Antibody recognition of a Bacillota NADH dehydrogenase

This site on an NADH dehydrogenase from Bacillota poses a problem of mixed chemistry. Hydrophobic side chains lie among serines, lysines, a histidine and stretches of exposed backbone. A binder has to cover the nonpolar surface while compensating the polar groups for the water it displaces. Here the binder is an antibody Fv. All structures and outcomes below are computed, reflecting how a predictive model sees the interface rather than anything measured at the bench.

Target sequence, possibly a single domain of the protein: MKVSICIGSSCHLKGAKQIVEQLQSLVVGHNLKDQIELGGSFCMKNCVNGVSVTVDDKLFSVTPENAKSFFETEILKRIKDQES

Starting Fv: VH: EVQLLESGGGLVQPGGSLRLSCAASGFTIYDYVMSWVRQAPGKGLEWVSSIIDIGGSTYYADSVKGRFTISRDNSKNTLYLQMNSLRAEDTAVYYCARFNDSDDDDDDDGDVWGQGTTVTVSS VL: QAVLTQPASLSASPGASASLTCTLRSGSHDFIYIYYWYQQKPGSPPQYLLRYLSDSRKQQGSGVPSRFSGSKDASANAGILLISGLQSEDEADYYCMIDGEDDDVFGGGTKLTVL

In silico complex, binder last:
Amino acid sequence: MKVSICIGSSCHLKGAKQIVEQLQSLVVGHNLKDQIELGGSFCMKNCVNGVSVTVDDKLFSVTPENAKSFFETEILKRIKDQES
Amino acid sequence: EVQLLESGGGLVQPGGSLRLSCAASGFTIYDYVMSWVRQAPGKGLEWVSSIIDIGGSTYYADSVKGRFTISRDNSKNTLYLQMNSLRAEDTAVYYCARFNDSDDDDDDDGDVWGQGTTVTVSS
Amino acid sequence: QAVLTQPASLSASPGASASLTCTLRSGSHDFIYIYYWYQQKPGSPPQYLLRYLSDSRKQQGSGVPSRFSGSKDASANAGILLISGLQSEDEADYYCMIDGEDDDVFGGGTKLTVL
Repeated sequence: MKVSICIGSSCHLKGAKQIVEQLQSLVVGHNLKDQIELGGSFCMKNCVNGVSVTVDDKLFSVTPENAKSFFETEILKRIKDQES
Repeated sequence: EVQLLESGGGLVQPGGSLRLSCAASGFTIYDYVMSWVRQAPGKGLEWVSSIIDIGGSTYYADSVKGRFTISRDNSKNTLYLQMNSLRAEDTAVYYCARFNDSDDDDDDDGDVWGQGTTVTVSS
Repeated sequence: QAVLTQPASLSASPGASASLTCTLRSGSHDFIYIYYWYQQKPGSPPQYLLRYLSDSRKQQGSGVPSRFSGSKDASANAGILLISGLQSEDEADYYCMIDGEDDDVFGGGTKLTVL
């Protein structure tokens, strides 16, 4: 699973660093480092309501406030569904 | 082509005010992060302020927070920096910059800088 | 509170290569930092050279010769500007920049002398 976080100038000002730190912590806490590739990306001009994050090319808008809920619904659930 | 032209610099006493302008051509400033960067005589580059493309949120260096205000007028395609309570350490050349880190190949000009306008704060 | 440190000066011969380092203090994850590079000649504004995040995510400025390239040294937590085939017109000040948490951070600049 590839997760890319927009770290461009606009997204960085909207809290991209905080989102990276939260997602990295959740990946470690769930022992998913071997299953999830976290990376950065350039700005996608889609940062109206938050930081642009892609999960296997599917685009989401994430905030520091909702990063945990986003991980649980769009990353963790998807990994658990693939394991079954 | 894409150009930025700063104006409004000059000599001002400590405690005074100036308003810098940056006229943009060849692109729409609303679509980009627009920034002010300054360079004191013989010194390096120092970021001053940015206004983001969507939503128009503003950000400031700690050294200018509460004294400087970045703004834009999209109808004039112009960026502004209102500088109040000026200090000797604000003496610098002030550059207007368009930052562009888009993944869009058609929009891949990179960053653009103006020629600068000089602000001198002296008694 | 990110801080970028650049050596104040560097000298190299025409035709040689120069490796300009930009060392980041306070980086928790080096993959989140795009290194932006600028050239400034005396009496002129800075000019954009390139940005580098990774070998697959980088961009060369329009009209910037291919002998300018960016990279990272993960062990040193540093961005690198490589200039190969040095020419006399490459003599300039070089600045790196990153996006911080709620600010932009410039390095102090390196004066490159071509002798």

The prefixes H: and L: mark the antibody's heavy and light chains, and residues without a prefix belong to the target. Numbering runs sequentially along each chain and follows no antibody scheme. Each mutant is made from, and compared with, the best design so far, called the baseline.

1. L:p.Asp99Thr, in CDR-L3, is predicted to strengthen binding. The aspartate hydrogen-bonds to the side chain and backbone of Ser9 and rests against Ser9 and His12. Threonine keeps the His12 contact but bonds instead to the backbone of Ile7 and, through its own backbone, to Lys17. Elsewhere, H:Asp53 gains a salt bridge with Lys14, and H:Tyr32 takes over from H:Asp31 in contacting Lys45. A neutral side chain may be cheaper to bury here than a carboxylate. The mutant becomes the baseline.

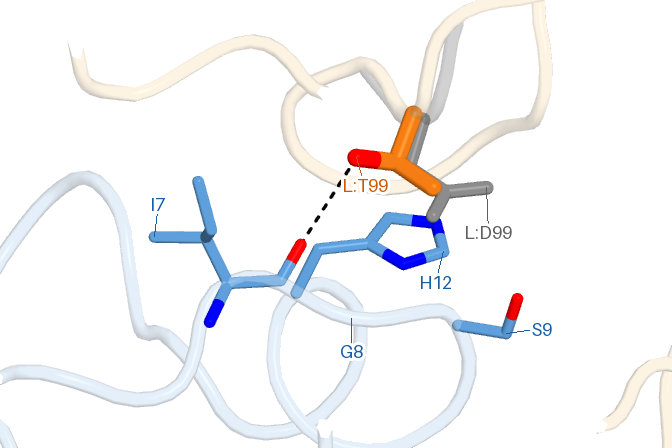
L:p.Asp99Thr beside Ile7, Gly8, Ser9 and His12, with the old side chain in gray, the new one in orange and target residues in blue. In every panel, a dashed line is a polar contact in that particular model; a bond that most other predictions lack is treated as absent in the text.

2. L:p.Gly100Ala, at the next position in CDR-L3, is predicted to weaken binding. Glycine only grazes His12 and Lys17, whereas alanine makes a backbone hydrogen bond to His12. However, L:Ile32 parts from Val20, L:Leu53 from Phe42 and H:Tyr32 from Lys45. The added methyl group may restrict the loop in a way that costs packing elsewhere. Glycine stays.

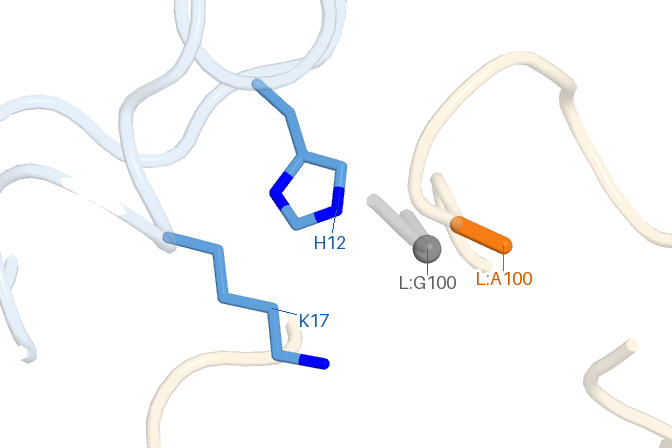
L:p.Gly100Ala with His12 and Lys17 of the target.

3. H:p.Asp101Ser in CDR-H3, together with L:p.Asp104Glu in CDR-L3, makes the antibody far less likely to bind, by the model. In the baseline, H:Asp101 lies against Gly8, hydrogen-bonds to the side chain and backbone of Ser9, and pairs backbone to backbone with Cys43. L:Asp104 bonds to His12. The mutant cannot be placed reliably on the target, so its contacts are unknown. Shortening one side chain or lengthening the other could disrupt these bonds, and the pair does not reveal which matters more. Neither replacement is kept.

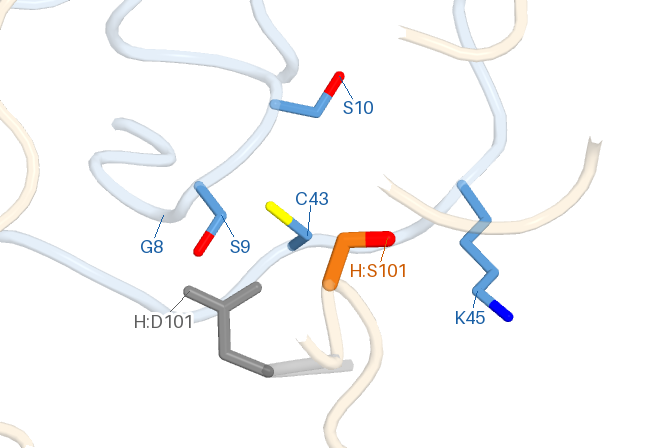
H:p.Asp101Ser laid onto the baseline pose, with Gly8, Ser9, Ser10, Cys43 and Lys45.

4. With L:p.Asp102Tyr in CDR-L3, the model finds binding more likely. The aspartate scarcely reaches Leu13, while tyrosine lies against Leu13, Gly15 and Gln18 and hydrogen-bonds to Gln18. A broad ring with a polar tip seems well suited to this partly hydrophobic patch, enough to outweigh the loss of contact between H:Tyr32 and Lys45 and between H:Ile54 and Val48. The tyrosine is carried forward.

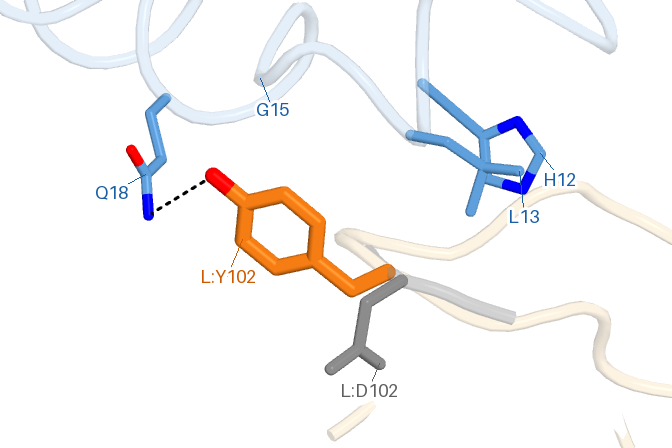
L:p.Asp102Tyr among His12, Leu13, Gly15 and Gln18.

5. H:p.Asn100Tyr, in CDR-H3, is predicted to strengthen binding. Both residues merely brush Ser9, so direct contact does not explain the gain. The differences lie around them: H:Asp101 now touches Phe42, H:Asp103 bonds to the Phe42 backbone, and H:Ile54 regains Val48. The ring may act indirectly, supporting the loop in a shape that fits the target. It joins the baseline.

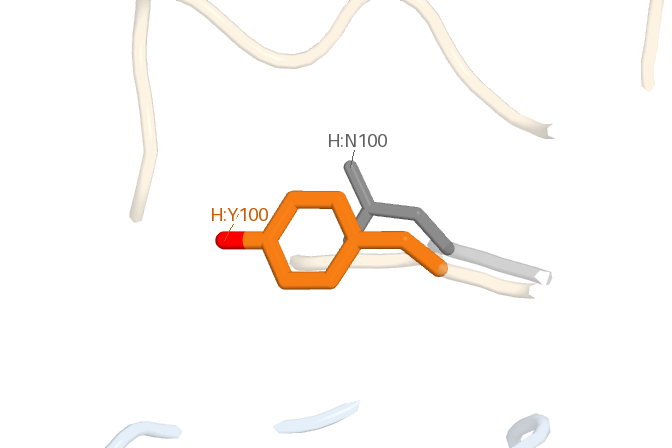
H:p.Asn100Tyr, with no target residue near enough to be drawn.

6. H:p.Asp101Leu, in CDR-H3, is predicted to weaken binding greatly. The aspartate fits against Gly8 and Phe42 and bonds to the backbones of Ser9 and Cys43, while the leucine mutant yields no trustworthy pose. Leucine branches at the same carbon as aspartate, but its side chain cannot accept a hydrogen bond, so it probably leaves the Ser9 backbone without a partner. This single replacement shows that the position is sensitive, although it does not clear L:p.Asp104Glu of a role in mutant 3. The aspartate remains.

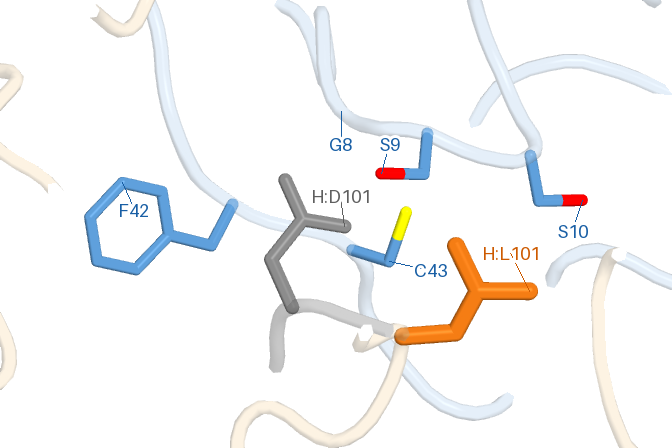
H:p.Asp101Leu superimposed on the baseline pose, with Gly8, Ser9, Ser10, Phe42 and Cys43.

7. H:p.Val33Pro, in CDR-H1, leaves the antibody much less likely to bind, by the model. Proline touches Ser10 just as valine does. Elsewhere, H:Asp104 loses Met44 and H:Asp101 gains a bond to the Cys43 backbone, changes that hardly account for so large an effect. Proline restricts the main chain and lacks an amide hydrogen, so the damage may be to the antibody's own structure. Valine is retained.

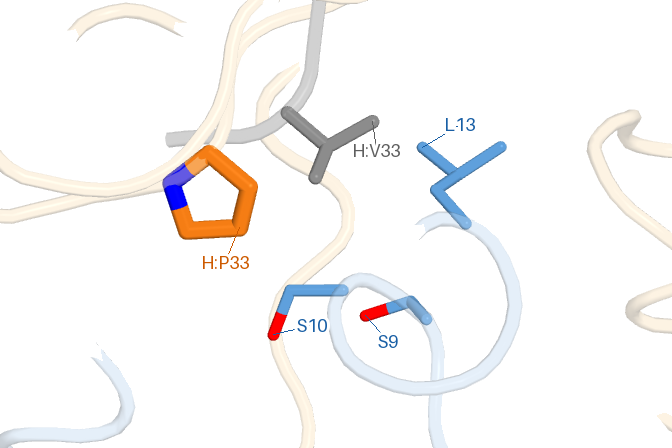
H:p.Val33Pro next to Ser9, Ser10 and Leu13.

8. H:p.Asp103Val, in CDR-H3, is predicted to weaken binding. Valine preserves the contact with Phe42 and the backbone pairing with Cys43, and also reaches Met44, but the aspartate's bond to the Phe42 backbone is gone. Nearby, H:Asp104 loses Met44, both H:Asp101 and L:Arg57 lose Phe42, and L:Arg57 comes close to the like charge of Lys2. The new hydrophobic contact apparently fails to repay this wider disturbance. The baseline is unchanged.

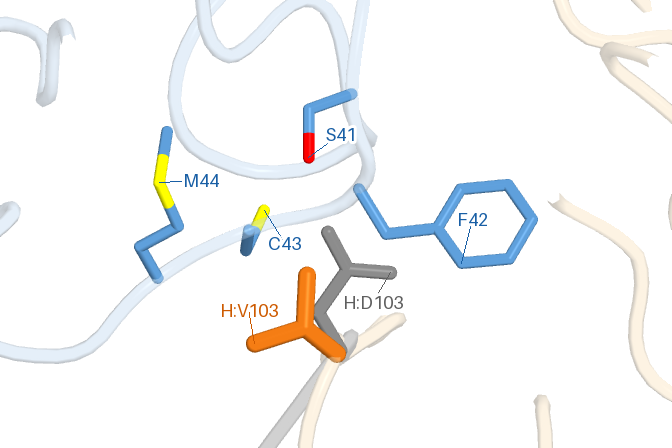
H:p.Asp103Val alongside Ser41, Phe42, Cys43 and Met44.

9. H:p.Ile54Arg in CDR-H2, together with L:p.Thr99Leu in CDR-L3, makes binding more likely, by the model. The arginine gives up isoleucine's contact with Val48 and finds no lasting partner. The leucine trades threonine's hydrogen bonds with Ile7 and Lys17 for packing that extends from His12 across Gly8 and Ser9. Meanwhile H:Ile52 meets Lys14 as the H:Asp53 salt bridge breaks, L:Gly100 replaces L:Asp103 in making a backbone bond to His12, and L:Tyr102 stops packing against Gln18. A preference for an uncharged side chain at L:99 would agree with mutant 1, but neither replacement can be credited alone. Both enter the baseline.

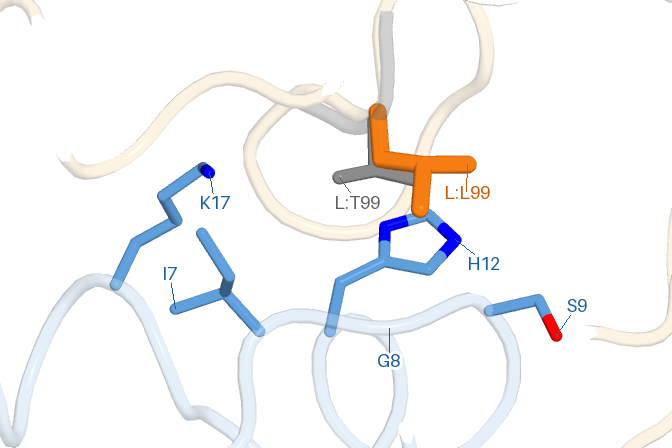
L:p.Thr99Leu with Ile7, Gly8, Ser9, His12 and Lys17.

10. For L:p.Ile34Phe, in CDR-L1, the prediction is much weaker binding. Isoleucine sits against the hydrophobic pair Ile7 and Phe42. Phenylalanine touches both and adds Ser41, but L:Leu53 of CDR-L2 loses its hold on those same residues. The larger ring probably crowds its neighbor out of a patch that the two aliphatic side chains can share. The replacement is dropped.

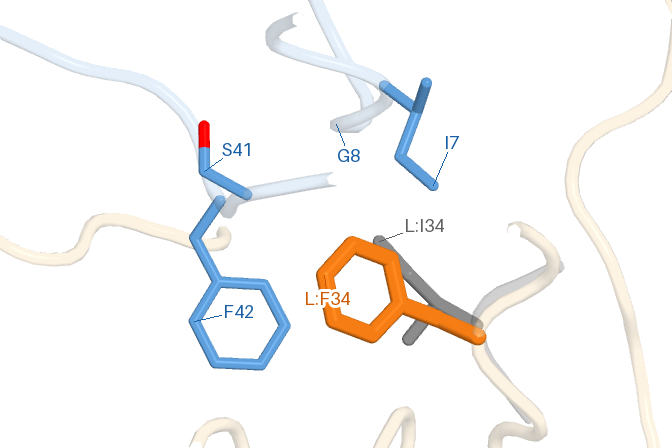
L:p.Ile34Phe beside Ile7, Gly8, Ser41 and Phe42.

11. H:p.Asp53Pro in CDR-H2, combined with L:p.Ile34Leu in CDR-L1, is predicted to weaken binding. Proline touches Ser10 but loses the aspartate's hydrogen bond to it, and leucine keeps Phe42 but no longer reaches Ile7. In addition, H:Ile52 leaves Lys14, L:Asp103 regains its backbone bond to His12, and H:Asp101 stops packing against Ser9 and exchanges its backbone pairing with Cys43 for another bond to that backbone. The lost Ser10 bond, the altered branching beside Ile7, or both could be responsible. Neither replacement is carried forward.

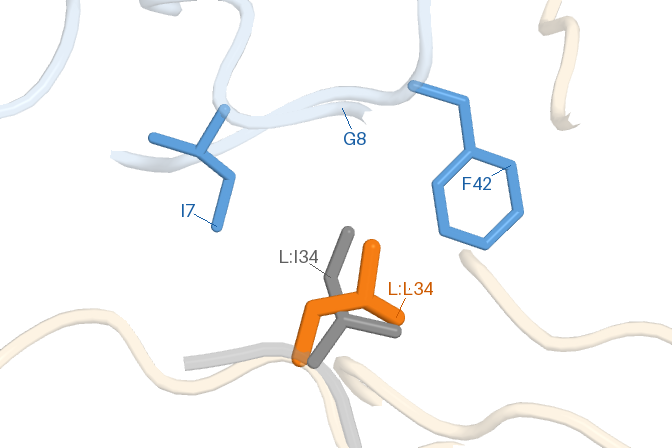
L:p.Ile34Leu beside Ile7, Gly8 and Phe42.

12. L:p.Phe31His, in CDR-L1, leaves predicted binding about the same. Phenylalanine rests on Val20, whereas histidine makes only glancing contact with Gln24. That the Val20 contact can go at no evident cost suggests it contributes little. The baseline keeps phenylalanine.

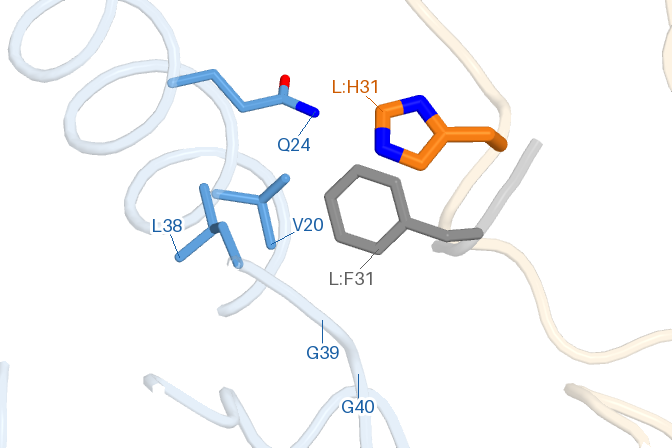
L:p.Phe31His with Val20, Gln24, Leu38, Gly39 and Gly40.

13. With H:p.Phe99Leu in CDR-H3, the antibody is about as likely to bind as before, by the model. Leucine settles against Ser9, which phenylalanine only skims, but the hydrogen bonds from H:Asp103 to the Phe42 backbone and from L:Asp104 to His12 disappear. These changes may cancel, or each may be minor. The replacement is not adopted.

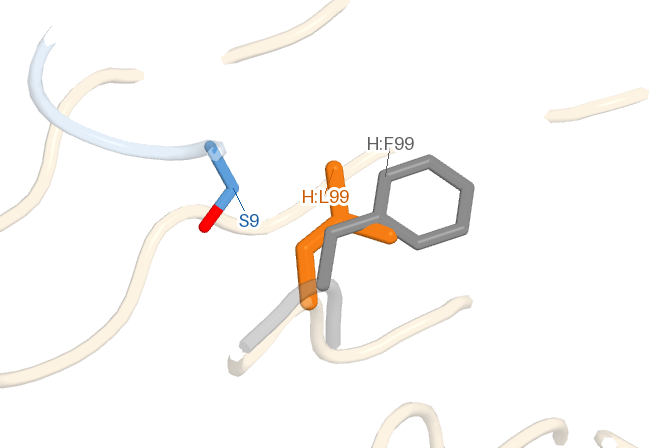
H:p.Phe99Leu near Ser9.

14. H:p.Asp105Thr, in CDR-H3, has no appreciable effect on predicted binding. Neither residue keeps a steady contact with the target, which may explain the tolerance. H:Asp101 rearranges at Ser9 and Cys43 as in mutant 11, and H:Asp103 again loses its bond to the Phe42 backbone. Those shifts alone are therefore unlikely to explain the outcomes of mutants 11 and 8, respectively. The baseline stands.

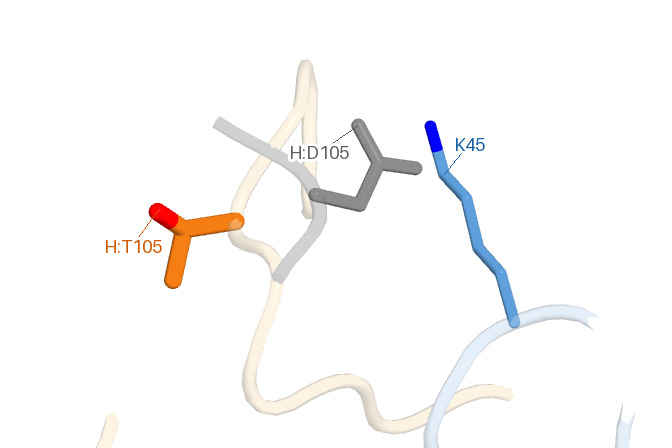
H:p.Asp105Thr with Lys45 of the target.

15. L:p.Asp103Gly, in CDR-L3, is predicted to weaken binding. Direct contact is marginal either way, with His12 for aspartate and with His12 and Leu13 for glycine. The losses appear in the heavy chain, where H:Val33 and H:Ile52 come away from Leu13 and H:Tyr59 loses its bond to that residue's backbone. A more flexible CDR-L3 may unsettle the surface that the two chains form around Leu13. The aspartate is kept.

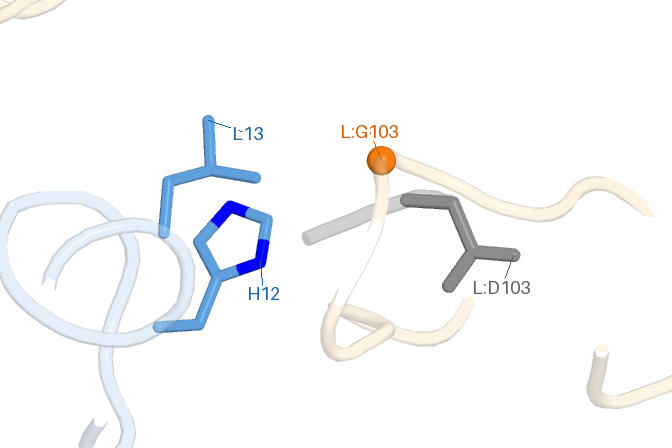
L:p.Asp103Gly near His12 and Leu13.

The best design overall is mutant 9, which has a confidently modelled interface and is predicted to bind far better than the starting Fv. Relative to the start, it carries H:p.Ile54Arg, H:p.Asn100Tyr, L:p.Asp99Leu and L:p.Asp102Tyr.

Final Fv: VH: EVQLLESGGGLVQPGGSLRLSCAASGFTIYDYVMSWVRQAPGKGLEWVSSIIDRGGSTYYADSVKGRFTISRDNSKNTLYLQMNSLRAEDTAVYYCARFYDSDDDDDDDGDVWGQGTTVTVSS VL: QAVLTQPASLSASPGASASLTCTLRSGSHDFIYIYYWYQQKPGSPPQYLLRYLSDSRKQQGSGVPSRFSGSKDASANAGILLISGLQSEDEADYYCMILGEYDDVFGGGTKLTVL

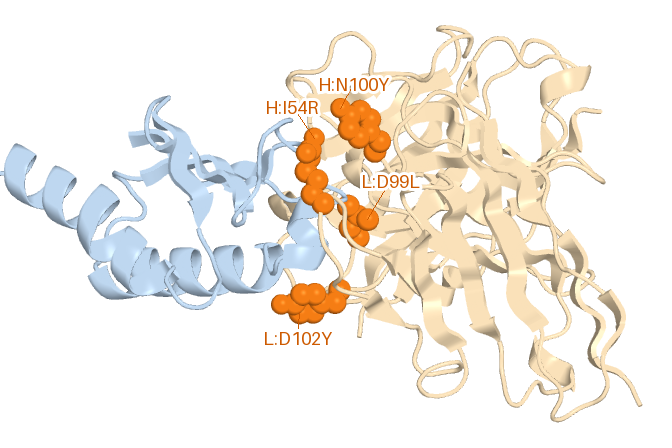
The whole final complex, with the target in pale blue, the binder in pale orange and side chains that differ from the start as orange spheres.

Against this target, the predictions favor polar partners for the exposed backbone around Ser9 and from Phe42 to Lys45. Aspartate at H:101 is central to these contacts, aspartate is preferred to valine at H:103, and H:Ser102 and H:Asp104 add further hydrogen bonds. Over Ile7 and Phe42, the predictions favor closely fitted aliphatic side chains, with isoleucine at L:34 leaving room for L:Leu53. Along the stretch from Gly8 to Gln18, they favor an uncharged residue at L:99 and tyrosine at L:102, which shares Leu13 with H:Val33, H:Ile52 and H:Tyr59.

Residues with little direct side-chain contact also count, probably through loop shape: the model prefers tyrosine at H:100, glycine at L:100 and aspartate at L:103. Positions L:31, H:99 and H:105 each tolerate the one alternative tried. The changes to avoid most, by these predictions, are a hydrophobic side chain in place of H:Asp101, proline at H:33 and an aromatic ring at L:34.